Fitting an antibody to shikimate kinase

How can a binder grip a mostly helical surface where oily side chains lie among charged ones? It must cover the former without stranding the latter away from water or a partner. Here the target is shikimate kinase from Amycolatopsis, and the binder is an antibody Fv. All structures and outcomes come from computational prediction and assessment of the interface, not from measurement.

Target: MTWDPFGTLHQALWIGGAPWTGKSTVARLLAERHGLTTYHHDDRARPGNPLPDDLPVGDQLTVMMAEFGNRFRCAVDDLRALTSPRPILAEGRGLRPELVAPLVDSPGRMVVLVPTELFRQHQLRHRPDGPAIPEQRTRLTRDRMLAAHAVRAARDLGIRVIEIDGKLDPAGVTDVVAEHFHAYLDFEVSER

Starting design: VH: EVQLVESGGGLVQPGGSLRLSCAASGFTFDQAFIHWVRQSPGKGLEWVARIYVLVDVTRYADSVKGRFTISADTSKNTAYLQMNSLRAEDTAIYYCSREYFIPLIRFDYWGQGTLVTVSS VL: DIQMTQSPILLSASVGDRVTITCRASQDVYKALAWYQQRTNGSPRLLIYSASNLQSGVPSRFSGSRSGTDFTLTISSLQPEDEADYYCQQALGLTVTFGAGTKVEIK

This is the structural model for those sequences.
Amino acid sequence: MTWDPFGTLHQALWIGGAPWTGKSTVARLLAERHGLTTYHHDDRARPGNPLPDDLPVGDQLTVMMAEFGNRFRCAVDDLRALTSPRPILAEGRGLRPELVAPLVDSPGRMVVLVPTELFRQHQLRHRPDGPAIPEQRTRLTRDRMLAAHAVRAARDLGIRVIEIDGKLDPAGVTDVVAEHFHAYLDFEVSER
Amino acid sequence: EVQLVESGGGLVQPGGSLRLSCAASGFTFDQAFIHWVRQSPGKGLEWVARIYVLVDVTRYADSVKGRFTISADTSKNTAYLQMNSLRAEDTAIYYCSREYFIPLIRFDYWGQGTLVTVSS
Amino acid sequence: DIQMTQSPILLSASVGDRVTITCRASQDVYKALAWYQQRTNGSPRLLIYSASNLQSGVPSRFSGSRSGTDFTLTISSLQPEDEADYYCQQALGLTVTFGAGTKVEIK
């Protein structure tokens, strides 16, 4: 098919979700275990337009939704240009269920990682920069709302949501994600 | 105000071709999916095709695959359905519809439809 | 290949009646199901999305529910303007499938 000439988008595996879940570490560990190539969407995005923290949260969400769309187009263009004998593992908070679902043959190709609220509060209290200032609180509220919308969309679409509570280390979380993707990771070459 | 206006329907002979247009306004065109859905006389709704405008990814029902092509021109906020090798069973009212993906709301706006008649 | 089996094909009821239309998916579609109304000579109108969410502007007498792969549209008190065809629709994954439709008639 001309829009997926190497099959890379069709075969991709997707990790979305919120900050403070260890998505990049989980993706790296999973890729090391299974010989996969990773695509780190958040690292590839150019800095977006600065958002004043004093804007109402609704206005900031509107701007961010447009930016997520633009960045997702770049991710799709990057992935469709790559060749790989194994699925590429794409991760990033901008890889939203609503954007990914139309590209996949099964909700099993995506997982969403989010912190429990208790774990989120723990991470906020132990920030290296100290307690959040008022401008940062608007951004944190916006990010929480974006994560909640992603969770709702994922559940409506049958995409698994994994809540991170800190009880598992990154290797343990990677075990859970590997189990979720197992049908795509254990596929024998001769079956194709 | 969201609007979708279909045009290009008409009478065509079997084996012929026709191009439908869906002119869109009132929303950000490349943040939506555009669908074509048809309804034959006395029958229900049948999905025909989808375009993911943002990334130019297309899908088709098996009944039209290889004969129909959906496309979009973002400079004109217009989607098209190119219909080739038309058959009598393609006779239907053709609707275009929007599916907005953030927030995810299904076919929340529909056009008025345009009639395609394939007859000798 | 997801089939949507909708029943009944025809339903005749009086104003004020509680009306229930069902739709069964051939496999799990989670909450990726919507309901549409189509009045005679009209375009389809979205009523319910994500199985149970009422679309803006739709009267509260309409509701949707899910039990596994079984989905229900309910009109709590049928009104004359509710005479129409009703369709369920799944949009999970790569294709879209509609049910065959239910015609609701007023006695």

Numbering is sequential along each chain. Binder residues are marked heavy or light, and unmarked residues are the target's. Each variant is built on the incumbent, the best design so far.

A variant changes heavy Leu54 to Gln, heavy Thr58 to Lys, heavy Phe101 to Val and light Leu94 to Val. The original residues respectively pack against Gly69 and Arg73, graze Trp3, cover Leu99, and meet Val104 and Asp105. Would this be a step backward?

Result: Yes, predicted binding worsens greatly, and the starting design stays. No reliable pose emerges. Shrinking two hydrophobic side chains and making another polar may remove too much packing, but no single mutation can be blamed.

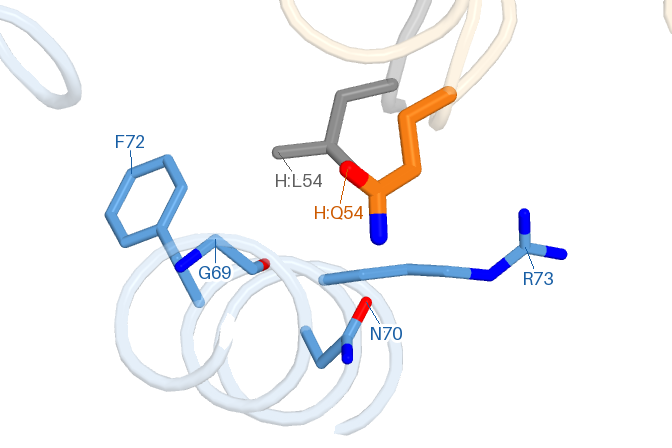
Heavy Leu54 to Gln, overlaid on the earlier pose near Gly69 and Arg73, with the old side chain gray, the new one orange and target residues blue. Only one of the repeated predictions is pictured each time, with dashes for its possible hydrogen bonds; only those that persist from model to model count as bonds in the text.

Heavy Val55, in CDR-H2, packs against Arg73 and Val76 while its backbone hydrogen-bonds to Arg80. Does heavy Val55 to Gln compromise binding?

Result: Yes, predicted binding is severely compromised, and the mutation is dropped. The model cannot place this variant with confidence. The spot probably suits a compact nonpolar group better than a long amide that needs hydrogen-bond partners.

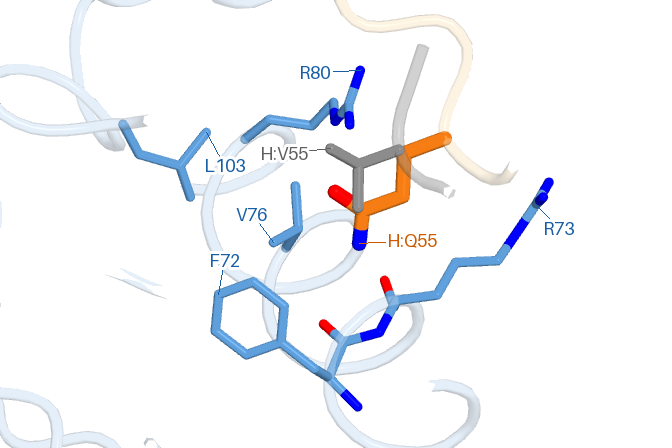
Heavy Val55 to Gln, overlaid on the earlier pose among Arg73, Val76 and Arg80.

Light Leu94, in CDR-L3, rests against Val104 and Asp105 in a target loop. Might light Leu94 to Tyr make a weaker binder?

Result: Not weaker, just equivalent in the prediction, so the incumbent stands. The ring meets the same two residues, apparently replacing leucine's packing without adding to it.

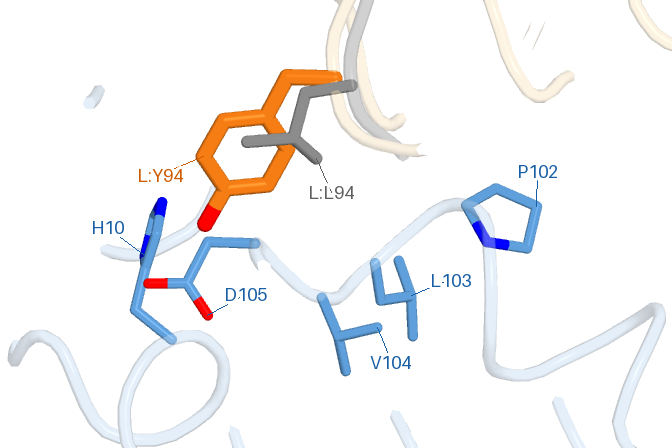
Light Leu94 to Tyr beside Val104 and Asp105.

Consider heavy Gln31 to Asn, heavy Tyr52 to Phe, heavy Val53 to Ile and light Val29 to Ile. The tyrosine hydrogen-bonds to the Leu99 backbone and packs against Leu99, Pro102 and Leu103. The glutamine grazes Ala66, the light valine grazes Asp156, and the heavy valine has no lasting contact. Is this set likely to hurt the interaction?

Result: No, the predicted interaction stays about the same, and none is kept. Heavy Phe52 lacks the hydrogen bond and packs against Phe72 and Leu103, while the other three make little or no contact. Heavy Val55 gains Phe72, but heavy Ile102 loses Leu99 and light Leu92 loses Leu157. Gains and losses may cancel.

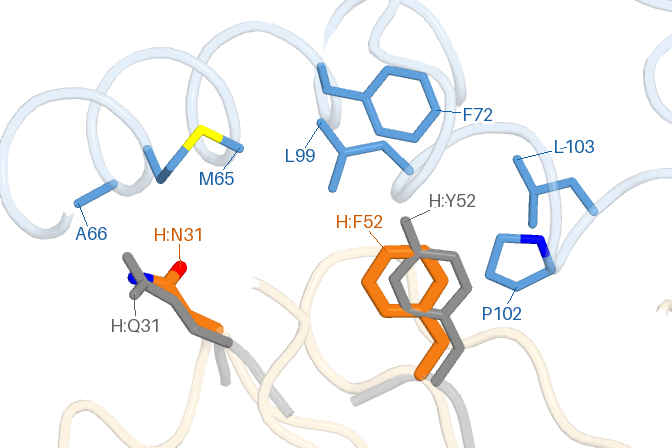
Heavy Tyr52 to Phe and heavy Gln31 to Asn, with Ala66, Phe72, Leu99 and Leu103.

Heavy Phe101, in CDR-H3, lies against Leu99. Does heavy Phe101 to Trp give a stronger or weaker binder than the incumbent?

Result: Neither; it is predicted to be about on par and is set aside. The larger ring keeps Leu99 and reaches Gly69, but heavy Ile102 loses Leu99, perhaps offsetting the gain.

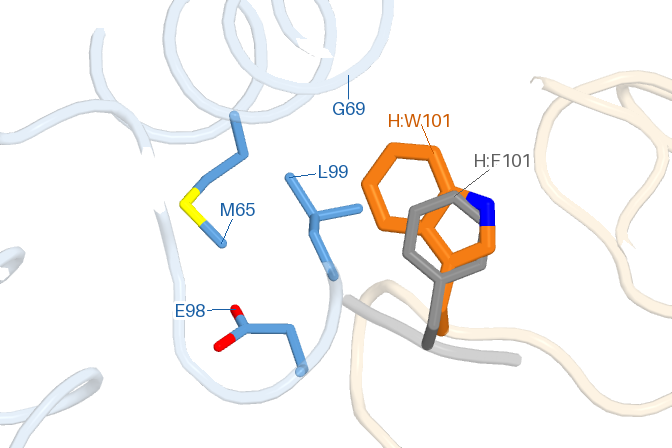
Heavy Phe101 to Trp near Gly69 and Leu99.

Take heavy Phe33 to Tyr, heavy Leu104 to Gln, light Ser50 to Asn and light Leu92 to Thr. The phenylalanine covers Pro102, both leucines touch Leu157, and the serine hydrogen-bonds to Asp156. Would these set the binder back?

Result: Yes, predicted binding is far worse, with no dependable pose, and the incumbent remains. Surrounding Leu157 with polar groups is a plausible cause, though the other two mutations may contribute.

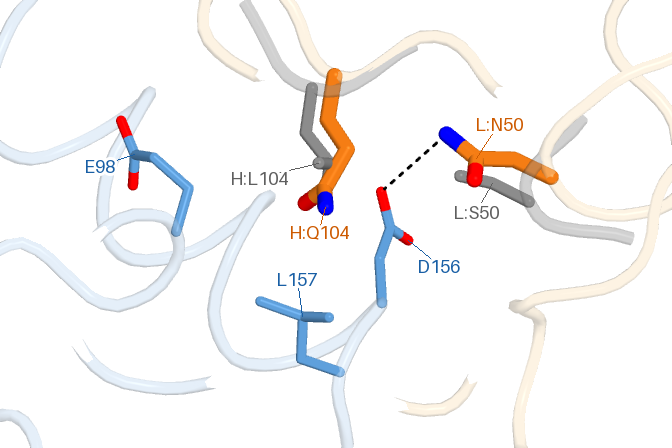
Heavy Leu104 to Gln and light Ser50 to Asn, with Asp156 and Leu157.

Now pair heavy Tyr52 to Phe with heavy Phe101 to Trp. Both original rings touch Leu99, and the tyrosine also bonds to its backbone and meets Pro102 and Leu103. Does the pair compromise binding?

Result: It doesn't; it strengthens predicted binding and becomes the incumbent. Heavy Phe52 packs against Leu99 and Pro102, while heavy Trp101 spreads over Met65, Gly69, Glu98 and Leu99. Heavy Val55 gains Phe72, and heavy Ile102 loses Leu99. Neither mutation brought an advance in its earlier setting, so they may cooperate, with the loss of the hydroxyl letting both rings settle better.

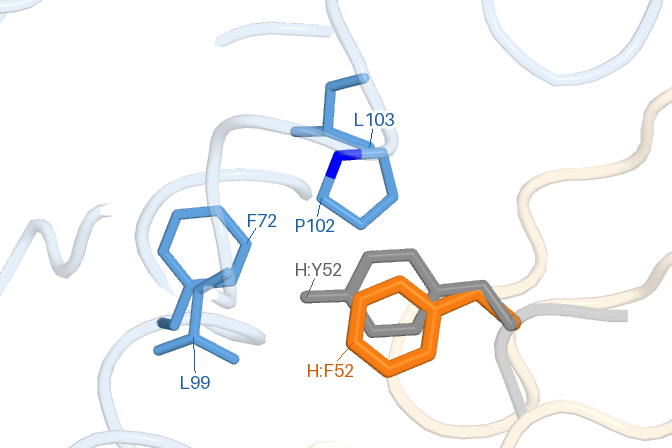
Heavy Tyr52 to Phe beside Leu99, Pro102 and Leu103.

Heavy Phe33, in CDR-H1, sits against Pro102. Might heavy Phe33 to Ile weaken the binder?

Result: It is predicted to be stronger, in fact, and is carried forward. Isoleucine still meets Pro102, and heavy Trp101 loses Gly69. The contacts do not explain the gain, though a smaller branched group may fit the proline more comfortably.

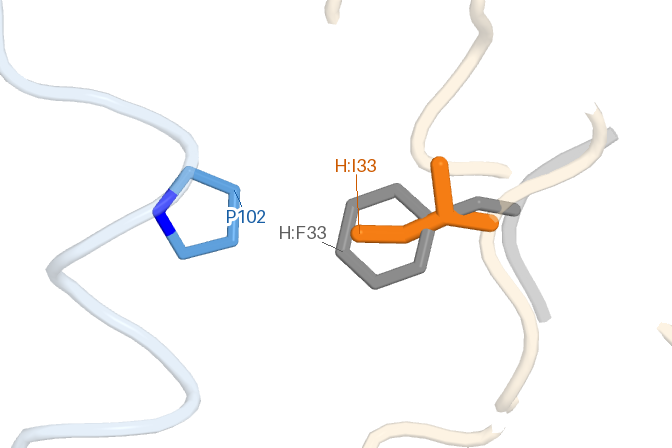
Heavy Phe33 to Ile against Pro102.

Light Leu92 packs against Leu157. Is light Leu92 to Ile likely to hurt?

Result: No, the modelled interaction is essentially unchanged, and leucine stays. Isoleucine keeps the contact, so the two similarly oily isomers seem interchangeable here.

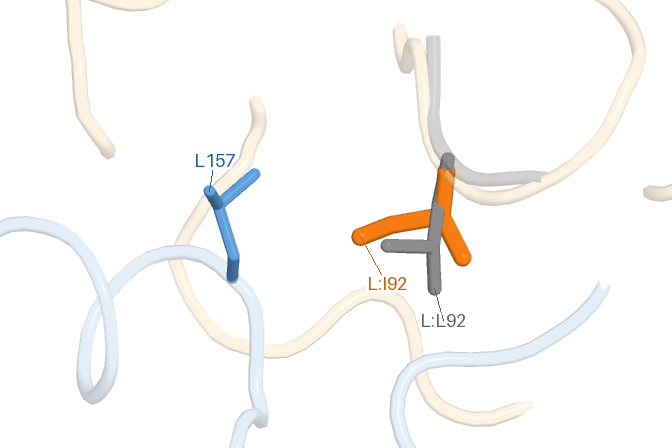
Light Leu92 to Ile beside Leu157.

Heavy Asp56 brushes Trp3 and Arg80, and heavy Leu104 lies against Leu157. With heavy Asp56 to Pro and heavy Leu104 to Val, is the binder stronger or weaker?

Result: Much weaker, by prediction, so both are discarded. The valine meets Ala153 instead of Leu157. The proline still only brushes its neighbors, but heavy Val55 loses Phe72 and Arg73, and heavy Thr58 loses a backbone hydrogen bond to Trp3. Proline may distort CDR-H2, valine may be too short, or both.

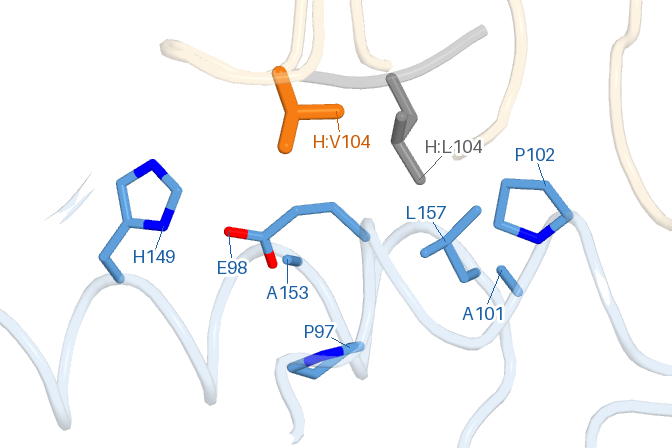
Heavy Leu104 to Val near Ala153 and Leu157.

Heavy Leu54 packs against Gly69 and Arg73, with a backbone hydrogen bond to the latter, while heavy Leu104 touches Leu157. Would heavy Leu54 to Arg with heavy Leu104 to Met be a step backward?

Result: Yes, predicted binding falls sharply, and both leucines stay. No trustworthy pose is found. The new arginine may be repelled by Arg73, and flexible methionine may fit less snugly, but their effects cannot be separated.

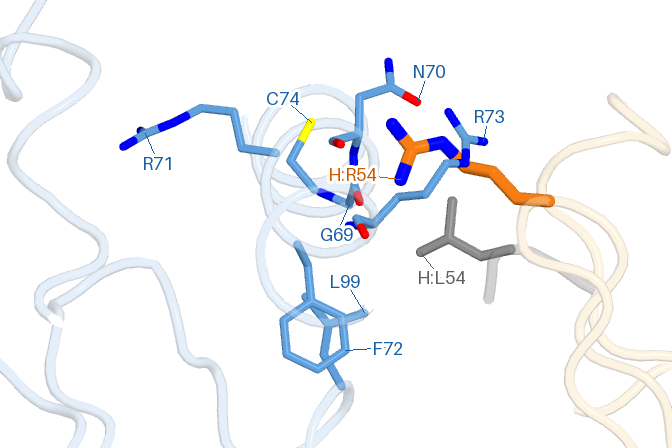
Heavy Leu54 to Arg, overlaid on the earlier pose near Gly69 and Arg73.

Heavy Ile102 touches Met65 and Glu98. Does heavy Ile102 to Arg compromise binding?

Result: No, predicted binding is intact but no better, so the incumbent holds. Arginine packs against Met65 and Ala66, and heavy Trp101 regains Gly69. Its hydrocarbon stem probably substitutes for isoleucine, and no salt bridge to Glu98 appears.

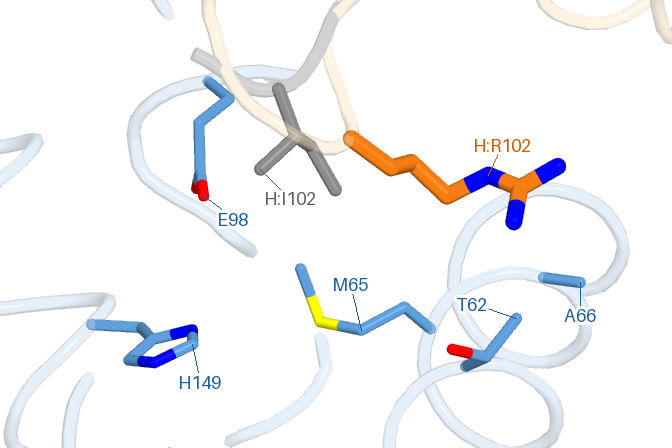
Heavy Ile102 to Arg near Met65, Ala66 and Glu98.

Combine heavy Pro103 to Arg, heavy Ile105 to Ser, heavy Arg106 to Pro and light Leu94 to Tyr. Of the original heavy residues, only the isoleucine even grazes the target, at Leu157, while the light leucine rests against Asp105. Might this make a weaker binder?

Result: No, a stronger one is predicted, and all four join the incumbent. Heavy Arg103 hydrogen-bonds to Thr62. Light Tyr94 hydrogen-bonds to His10 and packs against it, Val104 and Asp105. Heavy Ser105 and heavy Pro106 make no lasting contact. Heavy Leu104 gains Ala153, while heavy Val55 loses Arg73. The new hydrogen bonds may explain the gain, but the tyrosine alone was neutral earlier, so credit goes to the set.

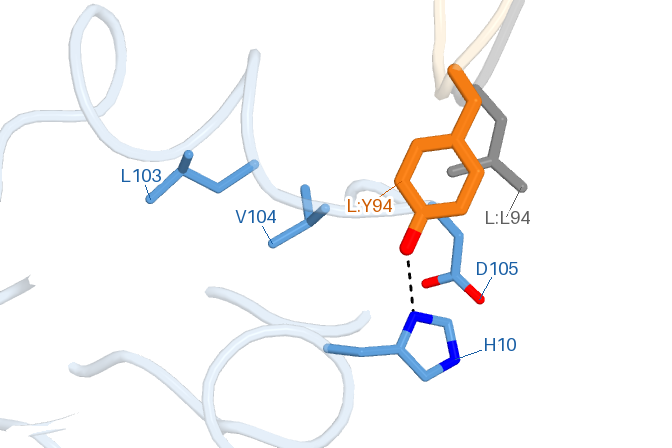
Light Leu94 to Tyr with His10, Val104 and Asp105.

Consider heavy Asp30 to Met, heavy Gln31 to Leu, light Lys31 to Glu and light Leu92 to Trp. The aspartate forms a salt bridge with Arg73, and the lysine packs against Asp156, backbone hydrogen-bonded to backbone. The glutamine and leucine only skim Ala66 and Leu157, respectively. Is this likely to hurt?

Result: Yes, it is predicted to hurt, and the incumbent is retained. Heavy Leu31 packs against Ala66, light Trp92 reaches Ser106, Pro107 and Leu157, and heavy Trp101 gains Glu98. However, the salt bridge and backbone bond vanish, light Glu31 puts like charge beside Asp156, and heavy Leu104 loses Leu157. The added packing apparently cannot repay these losses.

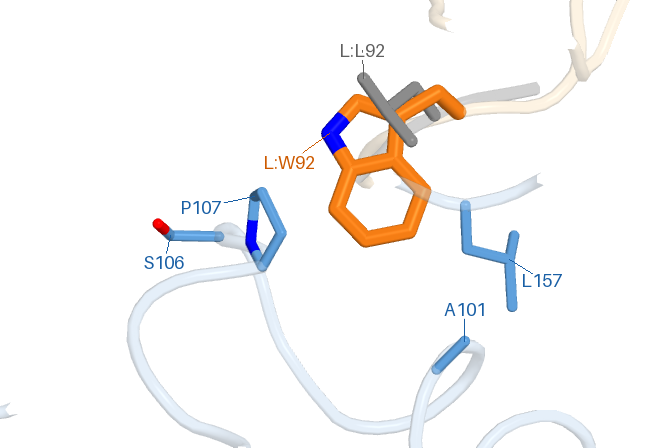
Light Leu92 to Trp near Ser106, Pro107 and Leu157.

The best design overall thus carries heavy Ile33, Phe52, Trp101, Arg103, Ser105 and Pro106, plus light Tyr94. Its modelled interface is confident, and it is predicted to bind far better than the start.

Final design: VH: EVQLVESGGGLVQPGGSLRLSCAASGFTFDQAIIHWVRQSPGKGLEWVARIFVLVDVTRYADSVKGRFTISADTSKNTAYLQMNSLRAEDTAIYYCSREYWIRLSPFDYWGQGTLVTVSS VL: DIQMTQSPILLSASVGDRVTITCRASQDVYKALAWYQQRTNGSPRLLIYSASNLQSGVPSRFSGSRSGTDFTLTISSLQPEDEADYYCQQALGYTVTFGAGTKVEIK

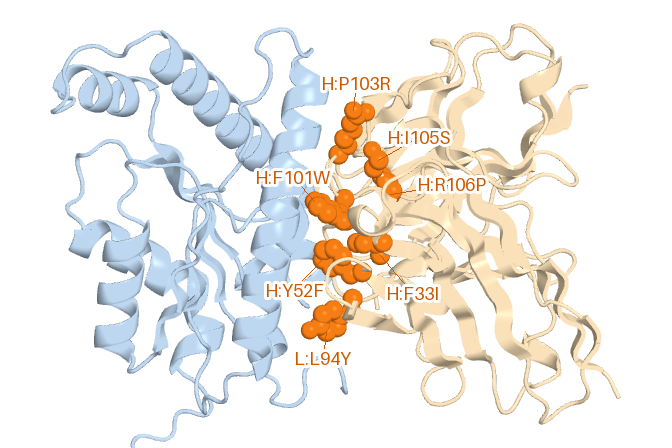
The final complex, with the target pale blue, the binder pale orange and side chains that differ from the start as orange spheres.

What does this target want? The predictions favor nonpolar cover for Leu99, Pro102 and Leu103, from heavy Ile33 and the paired rings of heavy Phe52 and Trp101. They favor compact, hydrophobic heavy Val55 against Phe72 and Val76. They also favor keeping heavy Leu54 by Gly69 and heavy Leu104 by Leu157, although these were only ever changed alongside other residues.

Around that packing, the preferred design supplies polar partners: heavy Asp30 for Arg73, heavy Arg50 for the Pro102 backbone, heavy Thr58 for Trp3, heavy Arg103 for Thr62, light Tyr94 for His10, and light Ser50 and the light Lys31 and Ala32 backbones for Asp156. Heavy position 102 tolerates arginine, and light position 92 tolerates isoleucine. The predictions argue most directly against glutamine at heavy position 55. More tentatively, they disfavor proline at heavy position 56, like charges beside Arg73 or Asp156, and trading polar bonds for bulk.